# Editing an antibody Fv against a bacterial peptidyl-prolyl cis-trans isomerase

The target is a bacterial peptidyl-prolyl cis-trans isomerase: MSTDNVDELQVIDHTQGEGDEAVSGKSIVVHYSGWLYDEVGTDNKGSKFDSSLDRNDPFSFVLGAGMVIKGWDQGFAGMKVGGKRTLIIPADMGYGAAGAGGVIPPNATLVFEVELLEVRG

The starting Fv, numbered sequentially along each chain: VH: QVQLKQSGPGLVQPGGSLSITCTVSGFSLDYGSTHWVRQSPGKGLEWLGVIFRSDLEFYNTPFTSRLSINKDNSKSQVFFKMNSLQSNDTAIYYCARIEYYYGSADLYWGQGTLVTVSA VL: DIQMTQSPVILSVSPGERVSFSCRASQSVYNNLHWYQQRTNGSPRLLIKYTSESLSGIPSRFSGSGSGTDFTLSINSVESEDIADYYCQQTIDFPLTFGAGTKLELK

A model of the two together, with the target as the first chain:
Amino acid sequence: MSTDNVDELQVIDHTQGEGDEAVSGKSIVVHYSGWLYDEVGTDNKGSKFDSSLDRNDPFSFVLGAGMVIKGWDQGFAGMKVGGKRTLIIPADMGYGAAGAGGVIPPNATLVFEVELLEVRG
Amino acid sequence: QVQLKQSGPGLVQPGGSLSITCTVSGFSLDYGSTHWVRQSPGKGLEWLGVIFRSDLEFYNTPFTSRLSINKDNSKSQVFFKMNSLQSNDTAIYYCARIEYYYGSADLYWGQGTLVTVSA
Amino acid sequence: DIQMTQSPVILSVSPGERVSFSCRASQSVYNNLHWYQQRTNGSPRLLIKYTSESLSGIPSRFSGSGSGTDFTLSINSVESEDIADYYCQQTIDFPLTFGAGTKLELK
Repeated sequence: MSTDNVDELQVIDHTQGEGDEAVSGKSIVVHYSGWLYDEVGTDNKGSKFDSSLDRNDPFSFVLGAGMVIKGWDQGFAGMKVGGKRTLIIPADMGYGAAGAGGVIPPNATLVFEVELLEVRG
Repeated sequence: QVQLKQSGPGLVQPGGSLSITCTVSGFSLDYGSTHWVRQSPGKGLEWLGVIFRSDLEFYNTPFTSRLSINKDNSKSQVFFKMNSLQSNDTAIYYCARIEYYYGSADLYWGQGTLVTVSA
Repeated sequence: DIQMTQSPVILSVSPGERVSFSCRASQSVYNNLHWYQQRTNGSPRLLIKYTSESLSGIPSRFSGSGSGTDFTLSINSVESEDIADYYCQQTIDFPLTFGAGTKLELK
């Protein structure tokens, strides 16, 4: 259980895109950076655990399919290509009590900065 | 460790049906996808279709009329059914699982199921 | 559909030589390109994921490089147990597609 009072997905749009819209069932290509949530950290960011930008290696997935955490499936929906968002994802929409890969601890709230690069298919 | 165990092997009459169960053990993340791939001397590795946790399904076009994929999440099982098999459907059939986490994925393969379609 | 073209069809090398396998995609797959090894009577074995990511249990002599449409798998010093077929696969678009493979054999 998170102690940070983040109970639901928070979606904060920074840039509205002008291209194709990310809709459920479409494959999308994105950039992301991820941090553990820190209530007192700058922009609520604690430790950074990954970034696709560092390698210029975009990630792709089928939106709404359950390929990724629920916070991503819901948080990317409605973005348009060129858009940028911050997603604050409570643990039950992230990796829950299990955590992930020894990097994300149990019950972690996550912060992602994301950019939609392409809608395919 | 995630492991995929397939039922089989199979001997199928021409025109018959093939069913394969893929059982996932060793716990996987609560997301991802299960794919089916076959390998034959004439066509090599050929992707057949996928089912996601959300029940979305995609099939390779030549198989849309005769292939169905279903699952039972509570038993961690995925079911492959193909109808109307002919001799050129003789192949090794694999289930494979892609499990995603924070922008990466792990890929796992079953041991394969040899399916022979003989007159 | 994204076509994956592997070349050459057969590589014949002596033990200890460096070898490279080529894979071309008909359109950009970004880094969504994976390499498999398959020995005689074996199942496909993932060697490299996402173009260049190493996997536990895979010898360090295997490496991958490339981006977009052009990708390379390299073995920096071939060993006899490396005799196998090698396949590339893209995972960016459905249908997922594989190359036809390159056979590695010893001279």

All structures and outcomes here are computed predictions, and real binding may differ.

## Heavy Y31Q + L56M

With heavy Y31Q + L56M, computed binding goes up. In CDR-H1, tyrosine rests against target V68, I69 and Y95, whereas glutamine meets M67 and V68. In CDR-H2, the longer, flexible methionine keeps target A65 and also reaches G25 and G64. Either edit could be responsible, and this design becomes the template for further edits.

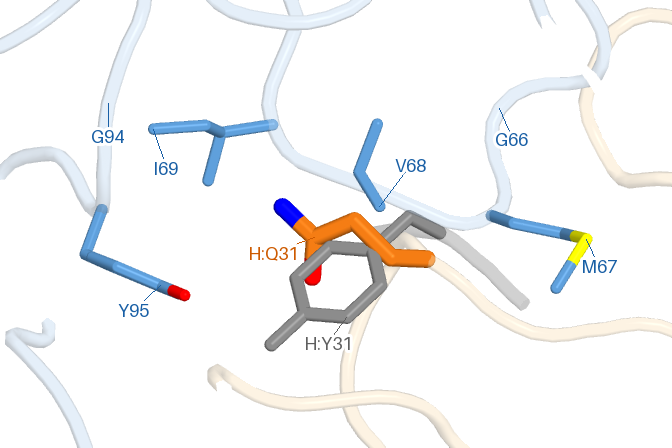
Heavy Y31Q near target M67, V68 and Y95, with the old side chain gray, the new orange and the target blue. The close-ups each come from a single predicted structure, whose polar contacts are dashed; the text counts only contacts that most of the models share.

## Heavy G32Q + light I92D

Heavy G32Q + light I92D gives a poorer predicted binder. Heavy position 32 only grazes target G66 either way. In CDR-L3, aspartate replaces isoleucine's packing with a hydrogen bond to target S60 and a salt bridge to R120. However, the Fv shifts and heavy S54 loses target A65, which may offset the new bonds.

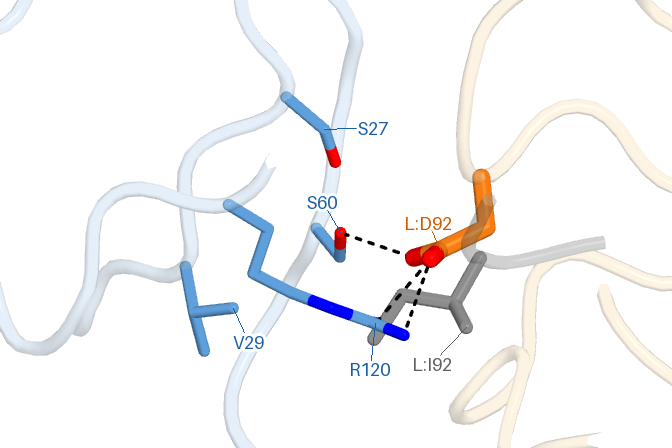
Light I92D beside target S27, S60 and R120.

## Light I92E

Computed binding goes down sharply with light I92E. Isoleucine lies against target S60 and R120, but the variant cannot be placed reliably, so its contacts are unknown. Both acidic replacements occur in poorer designs, suggesting that this position prefers nonpolar packing despite the nearby arginine.

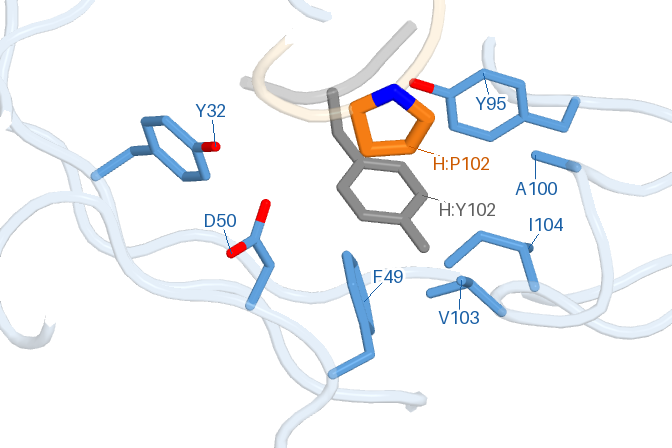
Light I92E, overlaid on the template's pose, near target S60 and R120.

## Heavy M56L + Y102P

The heavy M56L + Y102P design is a poorer predicted binder. Leucine gives up target G25 and G64. In CDR-H3, proline touches only target Y95, where tyrosine spans F49, D50, V103 and I104. Both edits shrink the contact surface, a plausible cause of the decline.

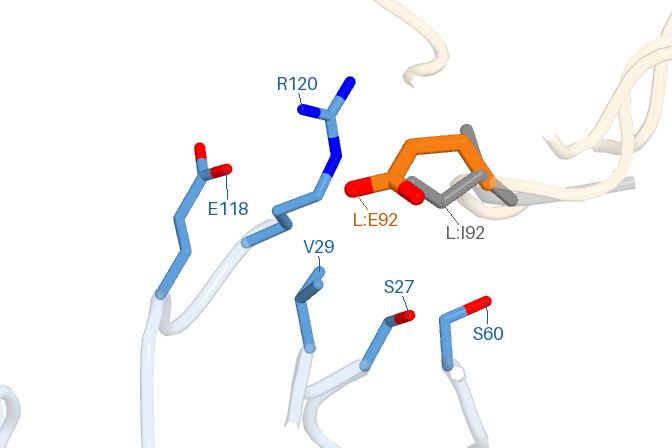
Heavy Y102P among target F49, D50, Y95 and V103.

## Heavy Y102L + D106G + L107F

Heavy Y102L + D106G + L107F sends computed binding down. Leucine keeps target F49 and I104 and gains a backbone hydrogen bond to Y95, but loses D50 and V103. Heavy positions 106 and 107 make no lasting target contact, though they may reshape CDR-H3. The Fv also shifts, further obscuring the cause.

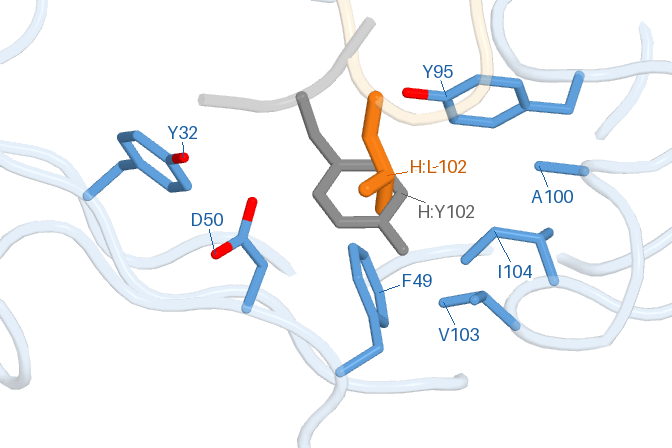
Heavy Y102L among target F49, D50, Y95 and I104.

## Heavy F52A

On its own, heavy F52A makes a poorer predicted binder. The CDR-H2 phenylalanine covers target A65 and M67, while alanine reaches only A65. The Fv moves, and heavy R53 gains a salt bridge to target D73 as heavy S54 loses target A65. The ring probably helps seat the loop on this nonpolar patch.

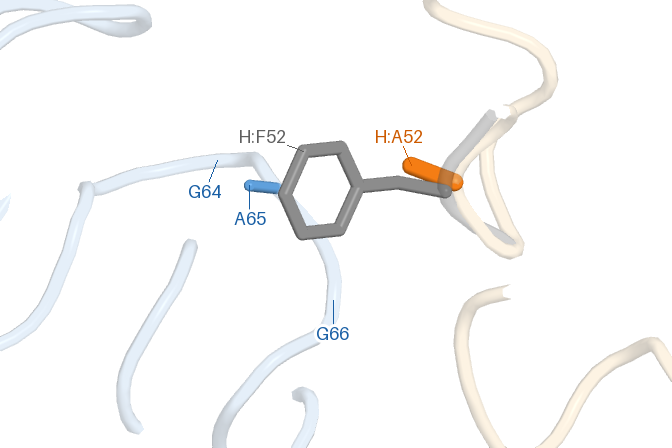
Heavy F52A near target G64, A65 and G66, with the old binder overlaid on the new pose.

## Heavy F52Y + R53A + L107F

Computed binding goes up with heavy F52Y + R53A + L107F. Tyrosine preserves the ring's contacts with target A65 and M67 and adds V62. Heavy position 53 still only brushes target A65, and heavy 107 has no steady partner. Elsewhere, heavy Y102 gains target Y95. Broader aromatic packing may help, but no edit is isolated. All three enter the template.

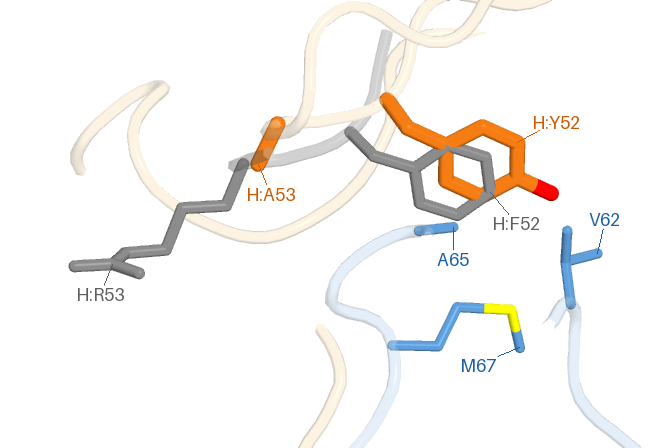
Heavy F52Y + R53A beside target V62, A65 and M67.

## Light N32E

Light N32E yields a poorer predicted binder. The CDR-L1 asparagine hydrogen-bonds to target S60, while glutamate bonds to that residue's backbone. Light I92 loses target S60, and heavy Y102 loses target Y95 and A100. A short, neutral amide seems to fit better than a longer acid.

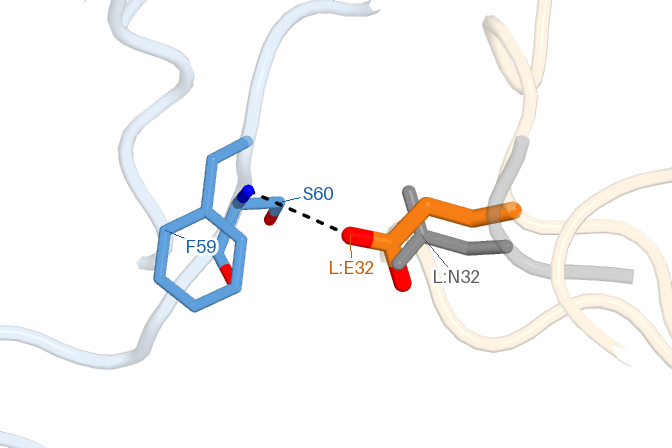
Light N32E beside target F59 and S60.

## Heavy S54Y + light N31Y + light D93E

With heavy S54Y + light N31Y + light D93E, computed binding goes down steeply. Heavy Y54 adds target G66, but heavy M56 loses target S24 and G64. Light Y31 lies against target D57 and P58 without asparagine's hydrogen bond to D57, and light E93 retains the salt bridge to target R120. Two bulky rings replacing small polar groups may disturb the fit, though the contacts hardly explain so large a drop.

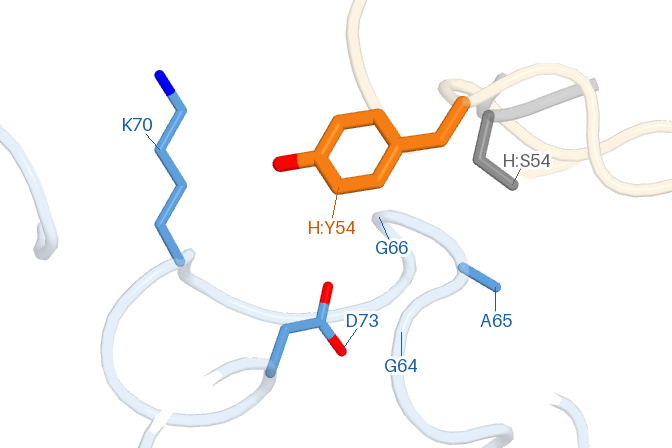
Heavy S54Y near target G64, A65 and G66.

## Heavy A53L + light D93W

A poorer predicted binder results from heavy A53L + light D93W. Leucine, like alanine, scarcely meets target A65. Tryptophan spreads across target S27, V29, E118 and R120 but cannot form aspartate's salt bridge to R120. The added surface may not repay the lost charge pairing.

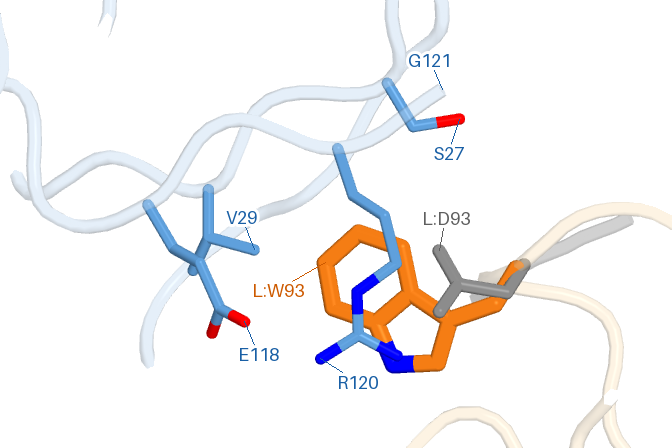
Light D93W among target S27, V29, E118 and R120.

## Light D93E

Light D93E alone leaves computed binding about the same, and the template keeps aspartate. Both acids lie against target R120 and form a salt bridge with it, so charge appears to matter more than length. The earlier steep drop therefore probably involves heavy S54Y, light N31Y or the edits in combination.

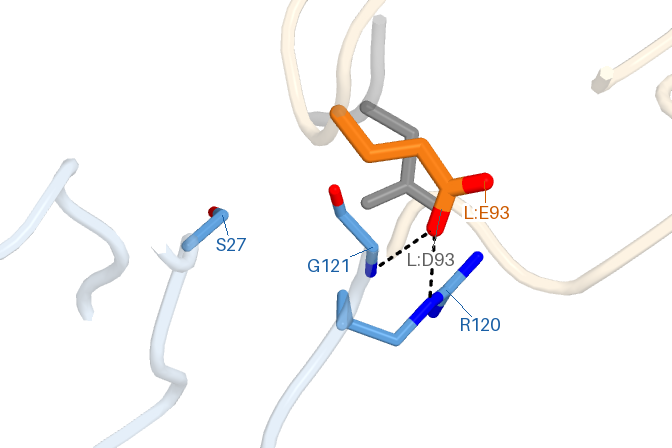
Light D93E beside target S27, R120 and G121.

## Heavy Y102L + light D93Y

Heavy Y102L + light D93Y is a far poorer predicted binder. Its placement is too uncertain to assign contacts. The edits remove both the tyrosine that hydrogen-bonds to target D50 and the acid that pairs with target R120, perhaps weakening two anchors at once.

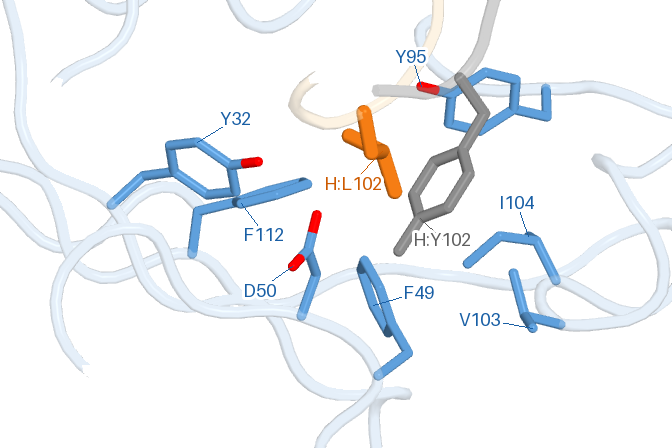
Heavy Y102L with target F49, D50 and Y95.

## Heavy Y102L

Computed binding also goes down with heavy Y102L alone, though less steeply. Leucine contacts target F49, Y95 and I104, and its backbone bonds to Y32, but it loses D50, A100 and V103. This pocket seems to prefer a ring with a polar tip. The comparison also suggests that light D93Y deepens the preceding loss.

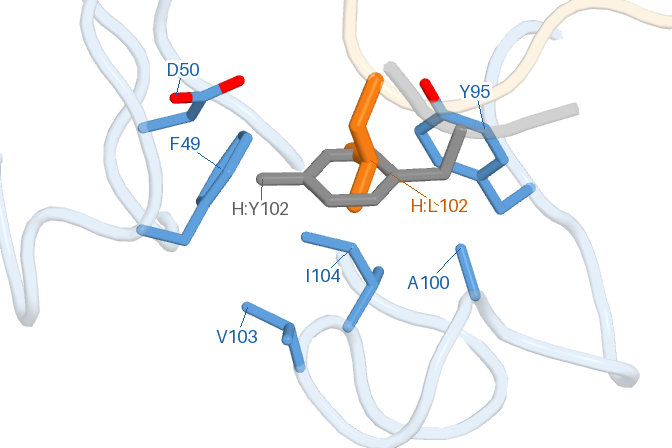
Heavy Y102L among target F49, D50, Y95 and I104.

## Light N31K

Light N31K produces a better predicted binder and joins the template. Lysine stays against target D57 but lacks asparagine's hydrogen bond. Its positive charge may complement the aspartate, yet no salt bridge appears, so the contacts alone do not explain the gain.

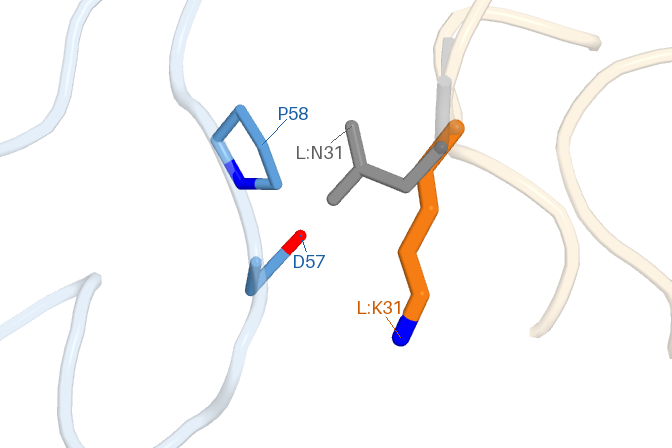
Light N31K beside target D57 and P58.

## Heavy Y31Q + F52Y + R53A + L56M + L107F + light N31K

The best design carries these six edits and is a far better predicted binder than the start, with a confidently modelled interface.

Its sequence: VH: QVQLKQSGPGLVQPGGSLSITCTVSGFSLDQGSTHWVRQSPGKGLEWLGVIYASDMEFYNTPFTSRLSINKDNSKSQVFFKMNSLQSNDTAIYYCARIEYYYGSADFYWGQGTLVTVSA VL: DIQMTQSPVILSVSPGERVSFSCRASQSVYKNLHWYQQRTNGSPRLLIKYTSESLSGIPSRFSGSGSGTDFTLSINSVESEDIADYYCQQTIDFPLTFGAGTKLELK

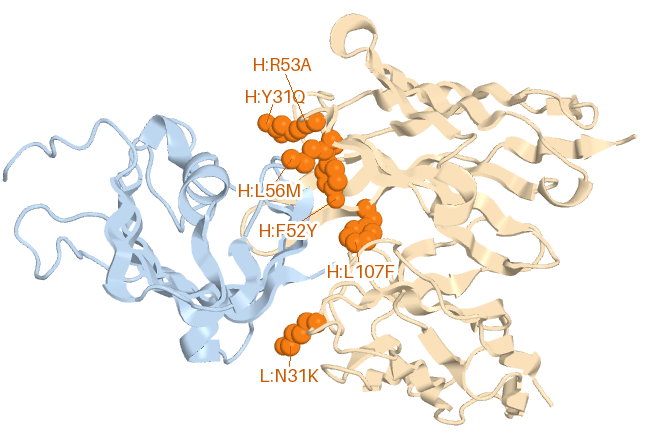
The final complex, with the target pale blue, the binder pale orange and the changed side chains as orange spheres.

On the heavy chain, the predictions favor an aromatic ring at 52 against target A65 and M67, and tyrosine at 102 against target F49, D50, Y95 and V103. Small S54, flexible M56 and aromatic F58 and Y100 complete the cover over target G25 and the V62 to M67 stretch.

On the light chain, they favor lysine at 31 beside target D57, neutral asparagine at 32 bonding to target S60, and nonpolar isoleucine at 92 followed by an acid at 93, both against target R120. Light Y30 and F94, never edited, add aromatic packing.

The predictions disfavor shrinking heavy 52 or 102 and placing acids at light 32 or 92. Less certainly, because these edits occur only in combinations, they also disfavor bulky rings at heavy 54 and light 31 or 93.